Redesigning a minibinder for Cys-tRNA(Pro)/Cys-tRNA(Cys) deacylase, trial by trial

The target is a bacterial Cys-tRNA(Pro)/Cys-tRNA(Cys) deacylase, and the binder is a 64-residue minibinder.

Target sequence: MNKTNALRELDFNHIVYTPYEYDESIVDGVGVAKALGEDPDSVFKSIVCVNEKKEHFIFEVPVAHSIDLKKAAHYTNSKWVELIPYKELLPLTGYIHGGCSPIGLKKAMPVYIDETALLFDKIYISGGKRGLQVCLSPKDLVAFLKAQVKDIVLWKN

Starting binder sequence: EREEQKEMARLMELIDVLQARIRRRDGSGSGDDDDEDDRKKLEYLQRRLRRLMERMKEAEEEEN

Predicted complex (target, then binder):
């Protein structure tokens, strides 16, 4: 019964959500969507990037699609962005791989959410640990995180 | 059902915005990479709309 930082933040701010547990050995996002029985386009993964100025950003994209790093650089006014090294995730965010959430980050950073999130009344994001997803309104999430909604998916290829 | 209608409305709005962007780019002759990405996105949105419309039609037929 251990609450993650993500769940604590949601509870403290009175954000409506539903937690869903799944087999924590499933680490690929499409596999998570299948385990939940949900549309993969409504399940989002968190990708933490760093730019040339050592500024960090977190991007929420559908699990079945890839982040477009050129779009991400454009919207963050960066020359380039790249995914942070694997070992830097935990000390920076407080989350491990497969359990990273944009909610309750140890170090605050700008949040970007792909615009297709707004197609749905509810979306799924990590609840802050492997085996935990939270289902919530994308509008509530955007408002809560003061997130920017942009097209950040690589649609070609 | 009401959720599906909301998704359909949002899909149509995104498609309209994207089609307008593509038309502006065709008139200006701008970059090929942006054009391909926009067309692939349009393909995705249109495919999703078609599947949604089929699902809604099937539900209506089963009701009748």
């Amino acid at each position: 019964m251990n609450k993650t930082n993500a769940l604590r933040e949601l509870d403290f701010n009175h954000i409506v959500y539903t937690p869903y547990e799944y087999d924590e050995s499933i680490v690929d996002g499409v596999g998570v969507a299948k385990a939940l029985g949900e549309d993969p386009d409504s399940v989002f993964k968190s990708i933490v990037c760093v730019n040339e100025k050592k500024e960090h950003f977190i991007f929420e994209v559908p699990v079945a699609h890839s982040i477009d790093l050129k779009k991400a650089a454009h919207y963050t006014n960066s020359k380039w962005v790249e995914l942070i090294p694997y070992k830097e995730l935990l000390p920076l965010t407080g989350y491990i791989h497969g359990g990273c959430s944009p909610i309750g980050l140890k170090k605050a950073m700008p949040v970007y959410i792909d615009e297709t999130a707004l197609l749905f009344d509810k979306i799924y994001i990590s609840g802050g640990k492997r085996g935990l997803q939270v289902c919530l309104s994308p509008k509530d999430l955007v408002a809560f995180l003061k997130a920017q909604v942009k097209d950040i998916v690589l649609w070609k290829n | 059902e009401r959720e599906e209608q909301k998704e359909m409305a949002r899909l149509m709005e995104l498609i309209d915005v994207l089609q307008a962007r593509i038309r502006r780019r065709d008139g200006s002759g701008s970059g090929d990479d942006d054009d391909e990405d926009d067309r692939k996105k349009l393909e995705y949105l249109q495919r999703r709309l078609r599947r949604l419309m089929e699902r809604m039609k099937e539900a209506e037929e089963e009701e009748n």

All structures and outcomes here are computed, not measured: a structure prediction model scored the interface of each variant, and the effect of each edit was read from that score.

Trial 1 combined E7W, L11F and E36G in the starting design. Predicted binding was greatly reduced, so the starting design remained the running best. On the binder's first helix, L11 had rested against the target's L119, while E7 had only slight contact with L119 and F120. On the second helix, E36 had lain against the target's K156. The variant had no reliably placed interface, so its new contacts can't be read, and the three edits can't be separated. One possible factor is glycine at 36, which removes a side chain and tends to loosen a helix.

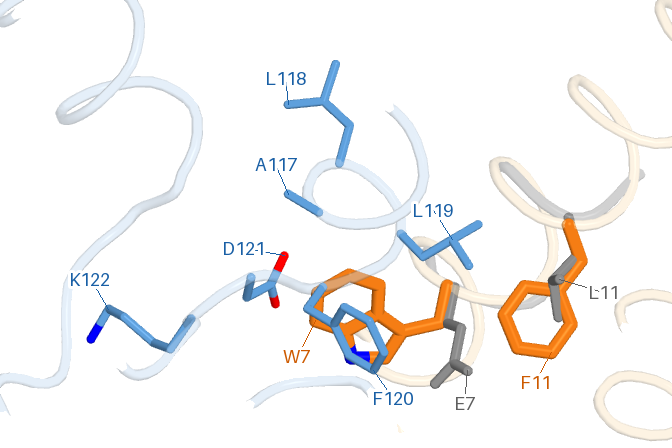
Close-up of E7W and L11F, with the old side chains gray, the new ones orange and the target's A117, L118, L119, F120, D121 and K122 blue; the variant is laid onto the earlier design's pose. These views use one predicted model apiece and draw its polar contacts as dashes; the description keeps to bonds found in a majority of the models.

Trial 2 made a single edit, D37L, on the binder's second helix. By the score it was far inferior, and the running best stayed the same. D37 had formed a salt bridge with the target's K71, hydrogen-bonded to the backbone of W155 and K156, and touched the W155 side chain, despite having the acids D68 and D151 nearby. The model no longer placed the binder dependably. Leucine is of similar size but has no charge or polar group, which probably cost it the K71 and backbone contacts.

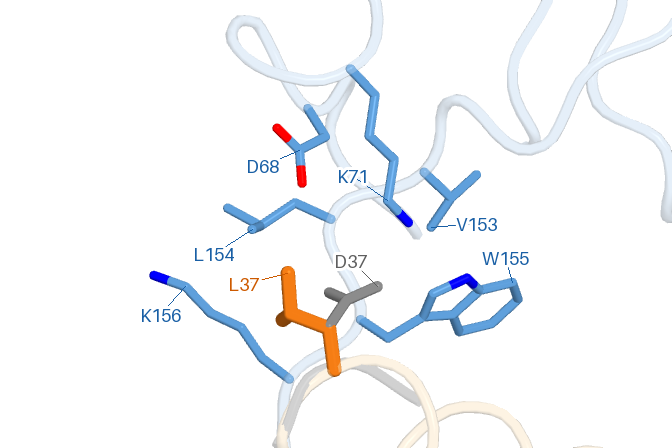
Close-up of D37L with the target's D68, K71, V153, L154, W155 and K156.

Trial 3 was K41H, one helical turn further along the same helix. It was predicted to bind worse, and the running best was kept. K41 had made salt bridges with two target acids, E115 and D151, and rested against D151 and W155. H41 kept contact with D151 and W155, now with hydrogen bonds to both, but lost E115. Histidine is often neutral, so a weaker positive charge between two acids is a likely reason.

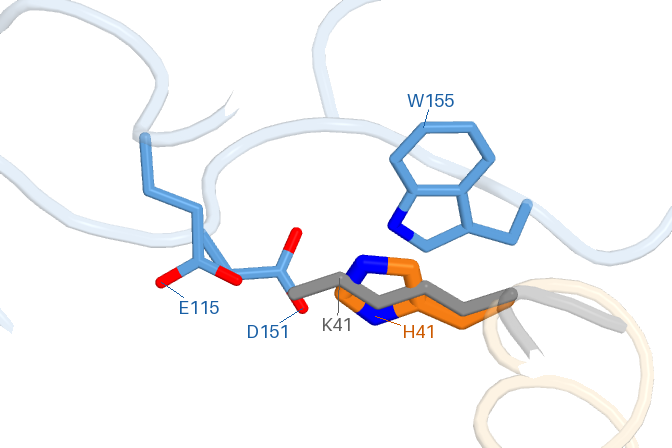
Close-up of K41H with the target's E115, D151 and W155.

Trial 4 returned to position 37 with D37A. The predicted effect was strongly negative, and the running best did not change. The contacts at stake were those of trial 2: the salt bridge with the target's K71, the hydrogen bonds to the backbone of W155 and K156, and the contact with W155. Again no dependable interface was predicted. Alanine is small and uncharged, so it can't replace any of the polar contacts. Together with D37L, this suggests that the acid itself matters.

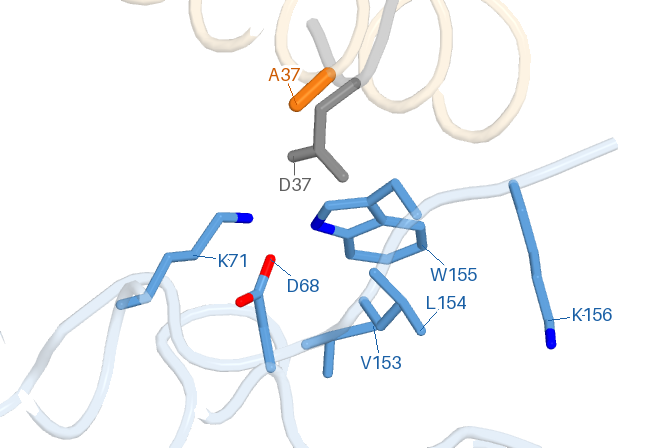
Close-up of D37A with the target's D68, K71, V153, L154, W155 and K156.

Trial 5 paired K6Q on the first helix with K41R on the second. Predicted binding fell sharply, and the running best stood. K6 had only brushed the target's D121, whereas K41 held E115 and D151. Arginine keeps the positive charge at 41, so loss of charge there can't be the explanation. The larger arginine may fit poorly, or K6Q may have contributed; without a trustworthy pose, the contacts don't settle it.

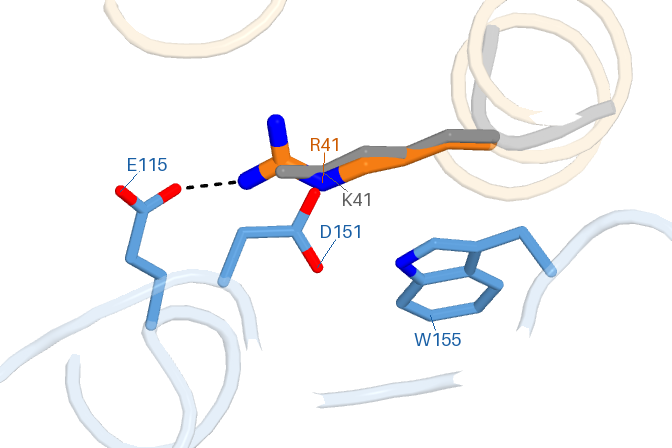
Close-up of K41R with the target's E115, D151 and W155.

Trial 6 brought together R21K, D37N and R48Y. It came out far worse by the score, leaving the running best in place. R21 had been in slight contact with the target's D151, and R48 had made salt bridges with D39 and D41 while resting against F120. D37N is the informative edit: asparagine is close to aspartate in size and still polar, but it lacks the charge that paired with K71. That fits the earlier results at 37, though R48Y also removed a charge and may share the blame.

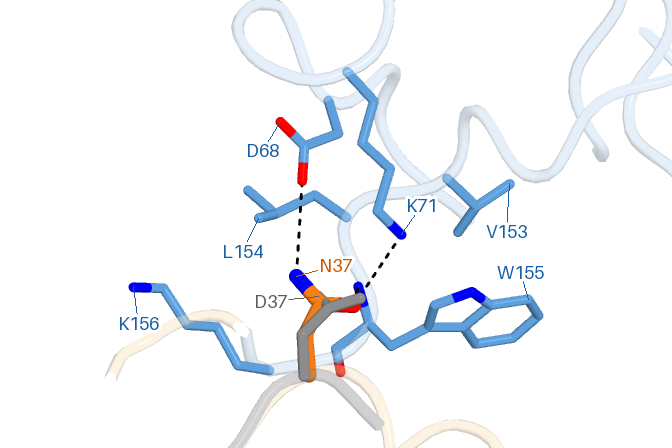
Close-up of D37N with the target's D68, K71, V153, L154, W155 and K156.

Trial 7 changed R10W, Y44D and R48F together. The variant was predicted to bind far worse, and the running best was unchanged. R10 had hydrogen-bonded to the backbone of the target's L118 and rested against L119. Y44 had touched D41, H65 and W155, with a hydrogen bond to D41. R48 had paired with D39 and D41. No interface could be read for the variant. Y44D probably hurt by placing a negative charge beside the target's D41, but the trial doesn't isolate it.

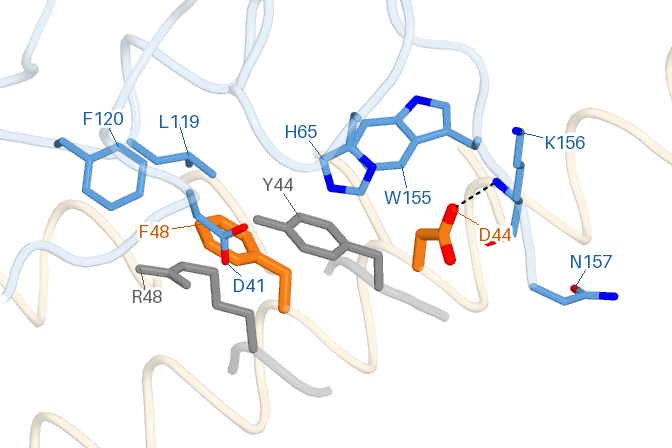
Close-up of Y44D and R48F with the target's D41, H65, L119, F120, W155, K156 and N157.

Trial 8 was D33F, near the start of the second helix. Predicted binding was essentially unchanged, and the edit was not carried forward. D33 had made a salt bridge with the target's K156, and F33 made no lasting contact with the target. Meanwhile the binder's D37 came to rest against K156. The D33 salt bridge therefore seems to have contributed little, or its loss was offset elsewhere.

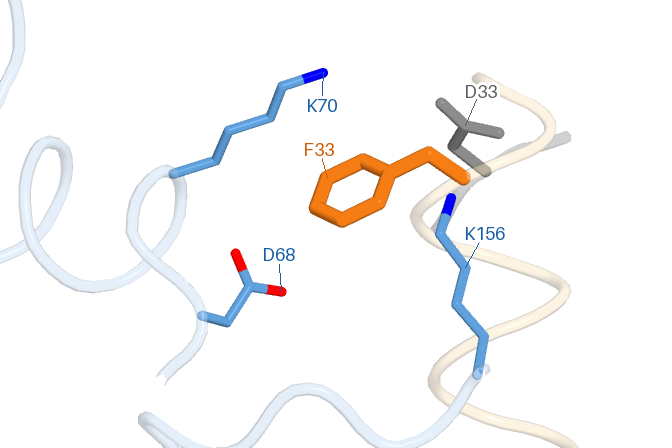
Close-up of D33F with the target's D68, K70 and K156.

Trial 9 joined D37K and K41W. The outcome was a large predicted loss, and the running best held. D37K put a positive charge where an acid had paired with the target's K71, and K41W removed the positive charge that had faced E115 and D151. Like charges near K71 are a likely problem, but the two edits can't be told apart, and the pose was too uncertain to show new contacts.

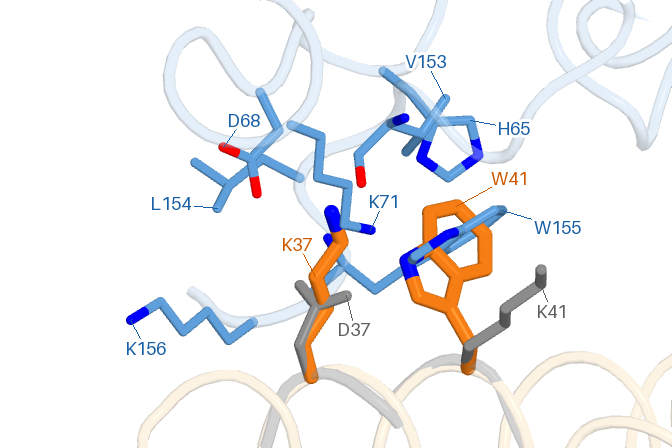
Close-up of D37K and K41W with the target's H65, D68, K71, V153, L154, W155 and K156, the variant laid onto the earlier design's pose.

Trial 10 combined E36D, D37L and R48M. It was far inferior by the score, and the running best stayed put. D37L had already done badly alone, so its presence could be enough to account for the loss. E36D kept the charge near the target's K156 on a shorter side chain, while R48M gave up the charge that had paired with D39 and D41. Their own shares remain unknown.

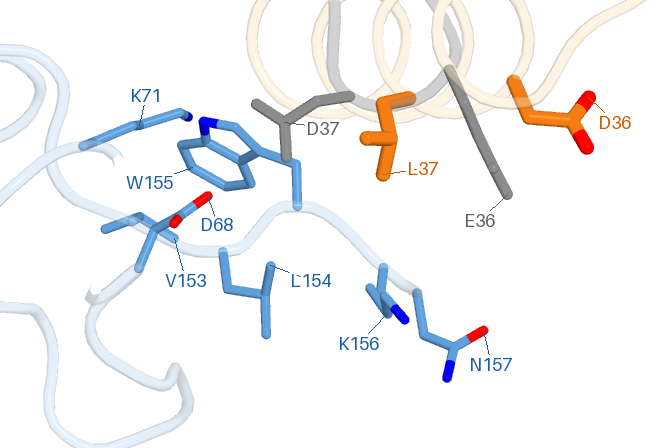
Close-up of E36D and D37L with the target's D68, K71, V153, L154, W155, K156 and N157.

Trial 11 tested K6R, R10V and D37H together. Predicted binding was reduced, though less drastically than with the other edits at 37, and the running best remained. R6 gained a salt bridge with the target's D121, and R21 gained one with D151. V10 touched L118 and L119 but lost the backbone hydrogen bond. H37 rested against L154, W155 and K156 without the K71 salt bridge. Contacts from L14, D33 and E36 also disappeared. The lost pairing with K71 probably outweighed the gains.

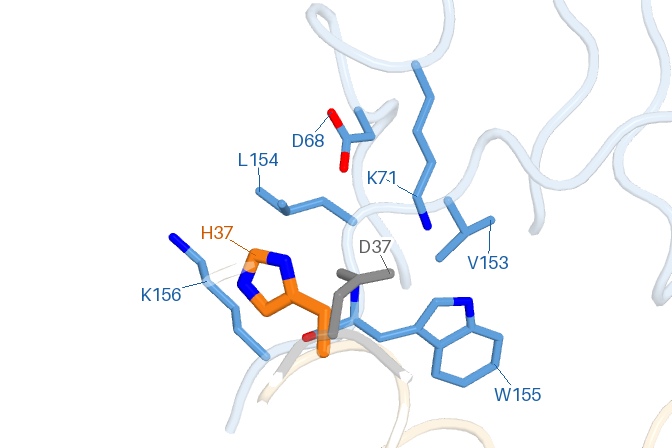
Close-up of D37H with the target's D68, K71, V153, L154, W155 and K156.

Trial 12 was R48Q alone. The variant was predicted to bind worse, so R48 stayed in the running best. R48 had made salt bridges with the target's D39 and D41 and touched F120; Q48 managed a hydrogen bond to D41. The binder's R47 and R51 picked up salt bridges with D41 and D39, yet these didn't make up the difference. Neutral glutamine is probably a weaker partner for two acids.

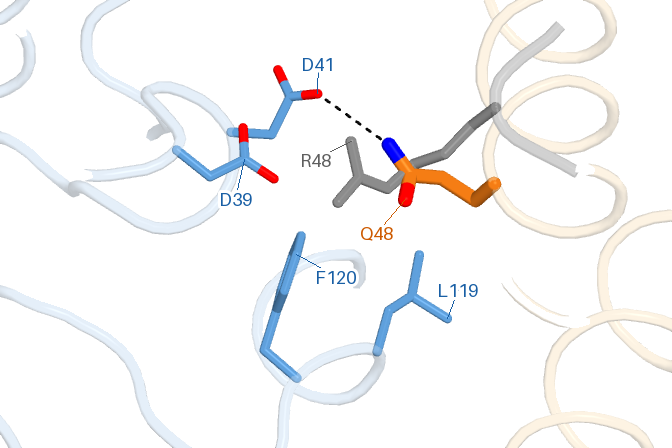
Close-up of R48Q with the target's D39, D41, L119 and F120.

Trial 13 was K41E. The predicted effect was strongly negative, and the running best kept its lysine. This edit reversed the charge at a position facing the target's E115 and D151. Repulsion between acids is the likely reason, although the variant's interface was not predicted clearly enough to show it.

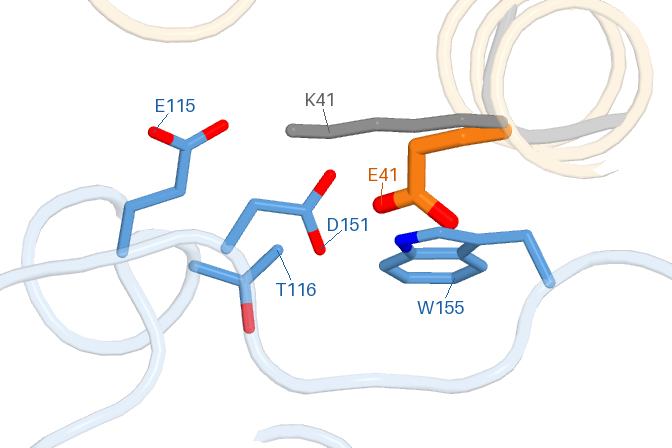
Close-up of K41E with the target's E115, T116, D151 and W155, the variant laid onto the earlier design's pose.

Trial 14 paired G31S, in the loop between the helices, with L52V on the second helix. Predicted binding improved, and this variant became the new running best. Neither position had lasting contact with the target before or after. The one gain was elsewhere, a salt bridge between the binder's R10 and the target's D121. The contacts at the edited positions don't explain the result, and the two edits can't be ranked.

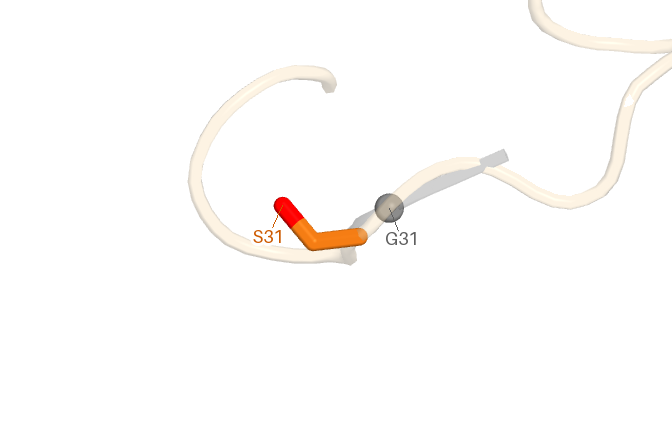
Close-up of G31S, with no target residue close enough to be drawn.

Trial 15 applied Y44F to that design. It was superior by the score and became the running best. Y44 had hydrogen-bonded to the target's D41 and rested against D41 and W155. F44 lost the hydrogen bond but lay against D41, H65 and W155. The aromatic ring seems to be what matters here, with the hydroxyl dispensable.

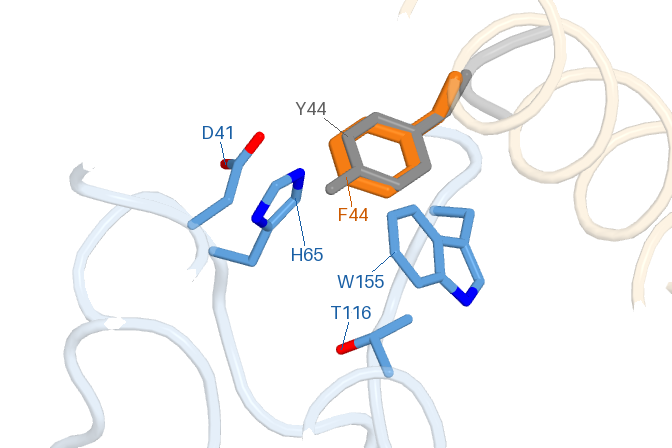
Close-up of Y44F with the target's D41, H65, T116 and W155.

Trial 16 added E3A, K6R and L14M, all on the first helix. The variant was predicted to bind better and replaced the running best. E3 had sat near the target's D121, an unfavorable pairing of like charges, and A3 removed it. R6 formed a salt bridge with D121, where K6 had made only slight contact. M14 touched E115 as well as L119. A better charge match around D121 is a plausible reason, but no single edit can take the credit.

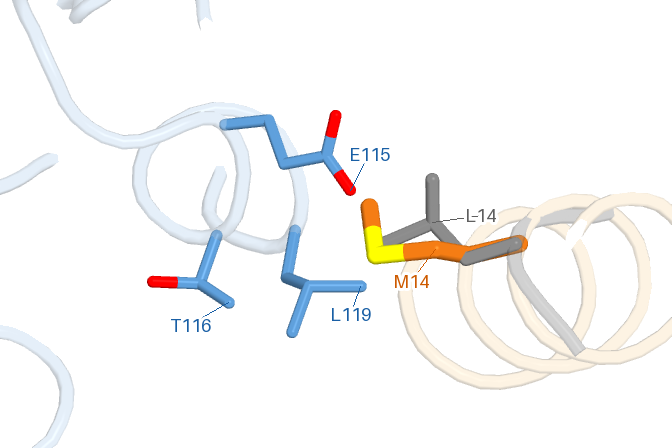
Close-up of L14M with the target's E115, T116 and L119.

Trial 17 tried D35I, R51K and A59E on the second helix. Predicted binding was about the same, and the edits were not adopted. Positions 35 and 59 had no lasting target contact in either version. R51 had made a salt bridge with the target's D41, which K51 did not keep. That salt bridge may matter little, though the other edits could have masked a small loss.

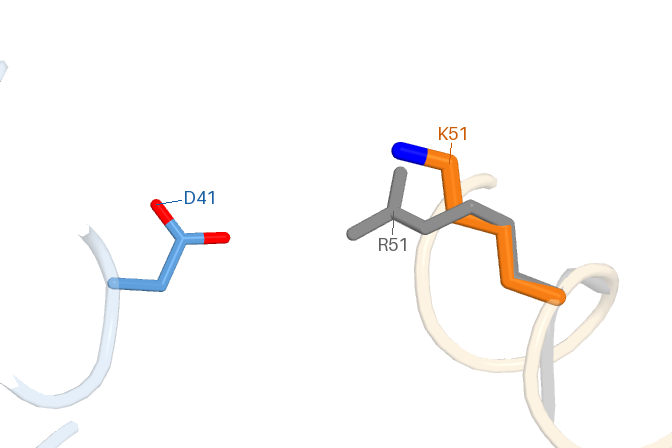
Close-up of R51K with the target's D41.

The best design overall is therefore the one from trial 16, carrying E3A, K6R, L14M, G31S, Y44F and L52V. It is predicted to bind far better than the starting design.

Final binder sequence: ERAEQREMARLMEMIDVLQARIRRRDGSGSSDDDDEDDRKKLEFLQRRLRRVMERMKEAEEEEN

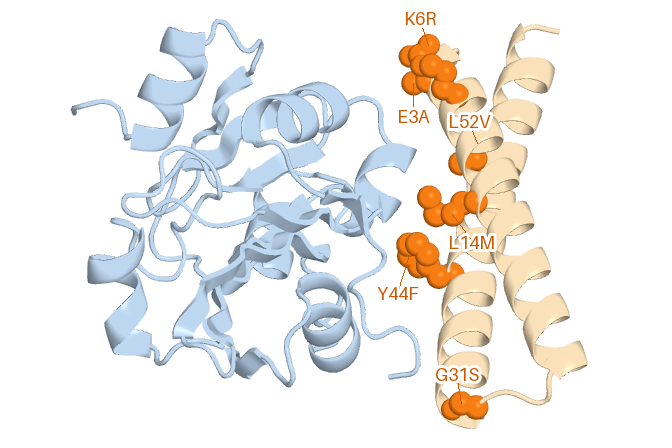
The whole final complex, with the target pale blue, the binder pale orange and the side chains that differ from the start shown as orange spheres.

What do the predictions favor against this target? Above all, an acid at binder position 37, facing the target's K71 and the backbone of W155 and K156. Leucine and alanine each failed there alone, and every combination that replaced D37 also lost. At 41, lysine suits the acids E115 and D151: histidine was worse and glutamate much worse, while arginine was tested only alongside K6Q. At 48, arginine suits D39 and D41; glutamine was worse alone, and the uncharged replacements Y, F and M appeared only in losing combinations.

Position 44 favors a flat aromatic side chain against H65 and W155, and phenylalanine scored above tyrosine. On the first helix, the final model has L11 and M14 against L119, with R6 and R10 paired with D121. Arginine at 6 appeared in both a losing and a winning combination, so its own value is unproven. Position 33 looks tolerant, since D33F changed little. The main things to avoid are losing the acid at 37 and placing an acid at 41; an acid at 44, close to D41, also looks risky, though it was never tested alone.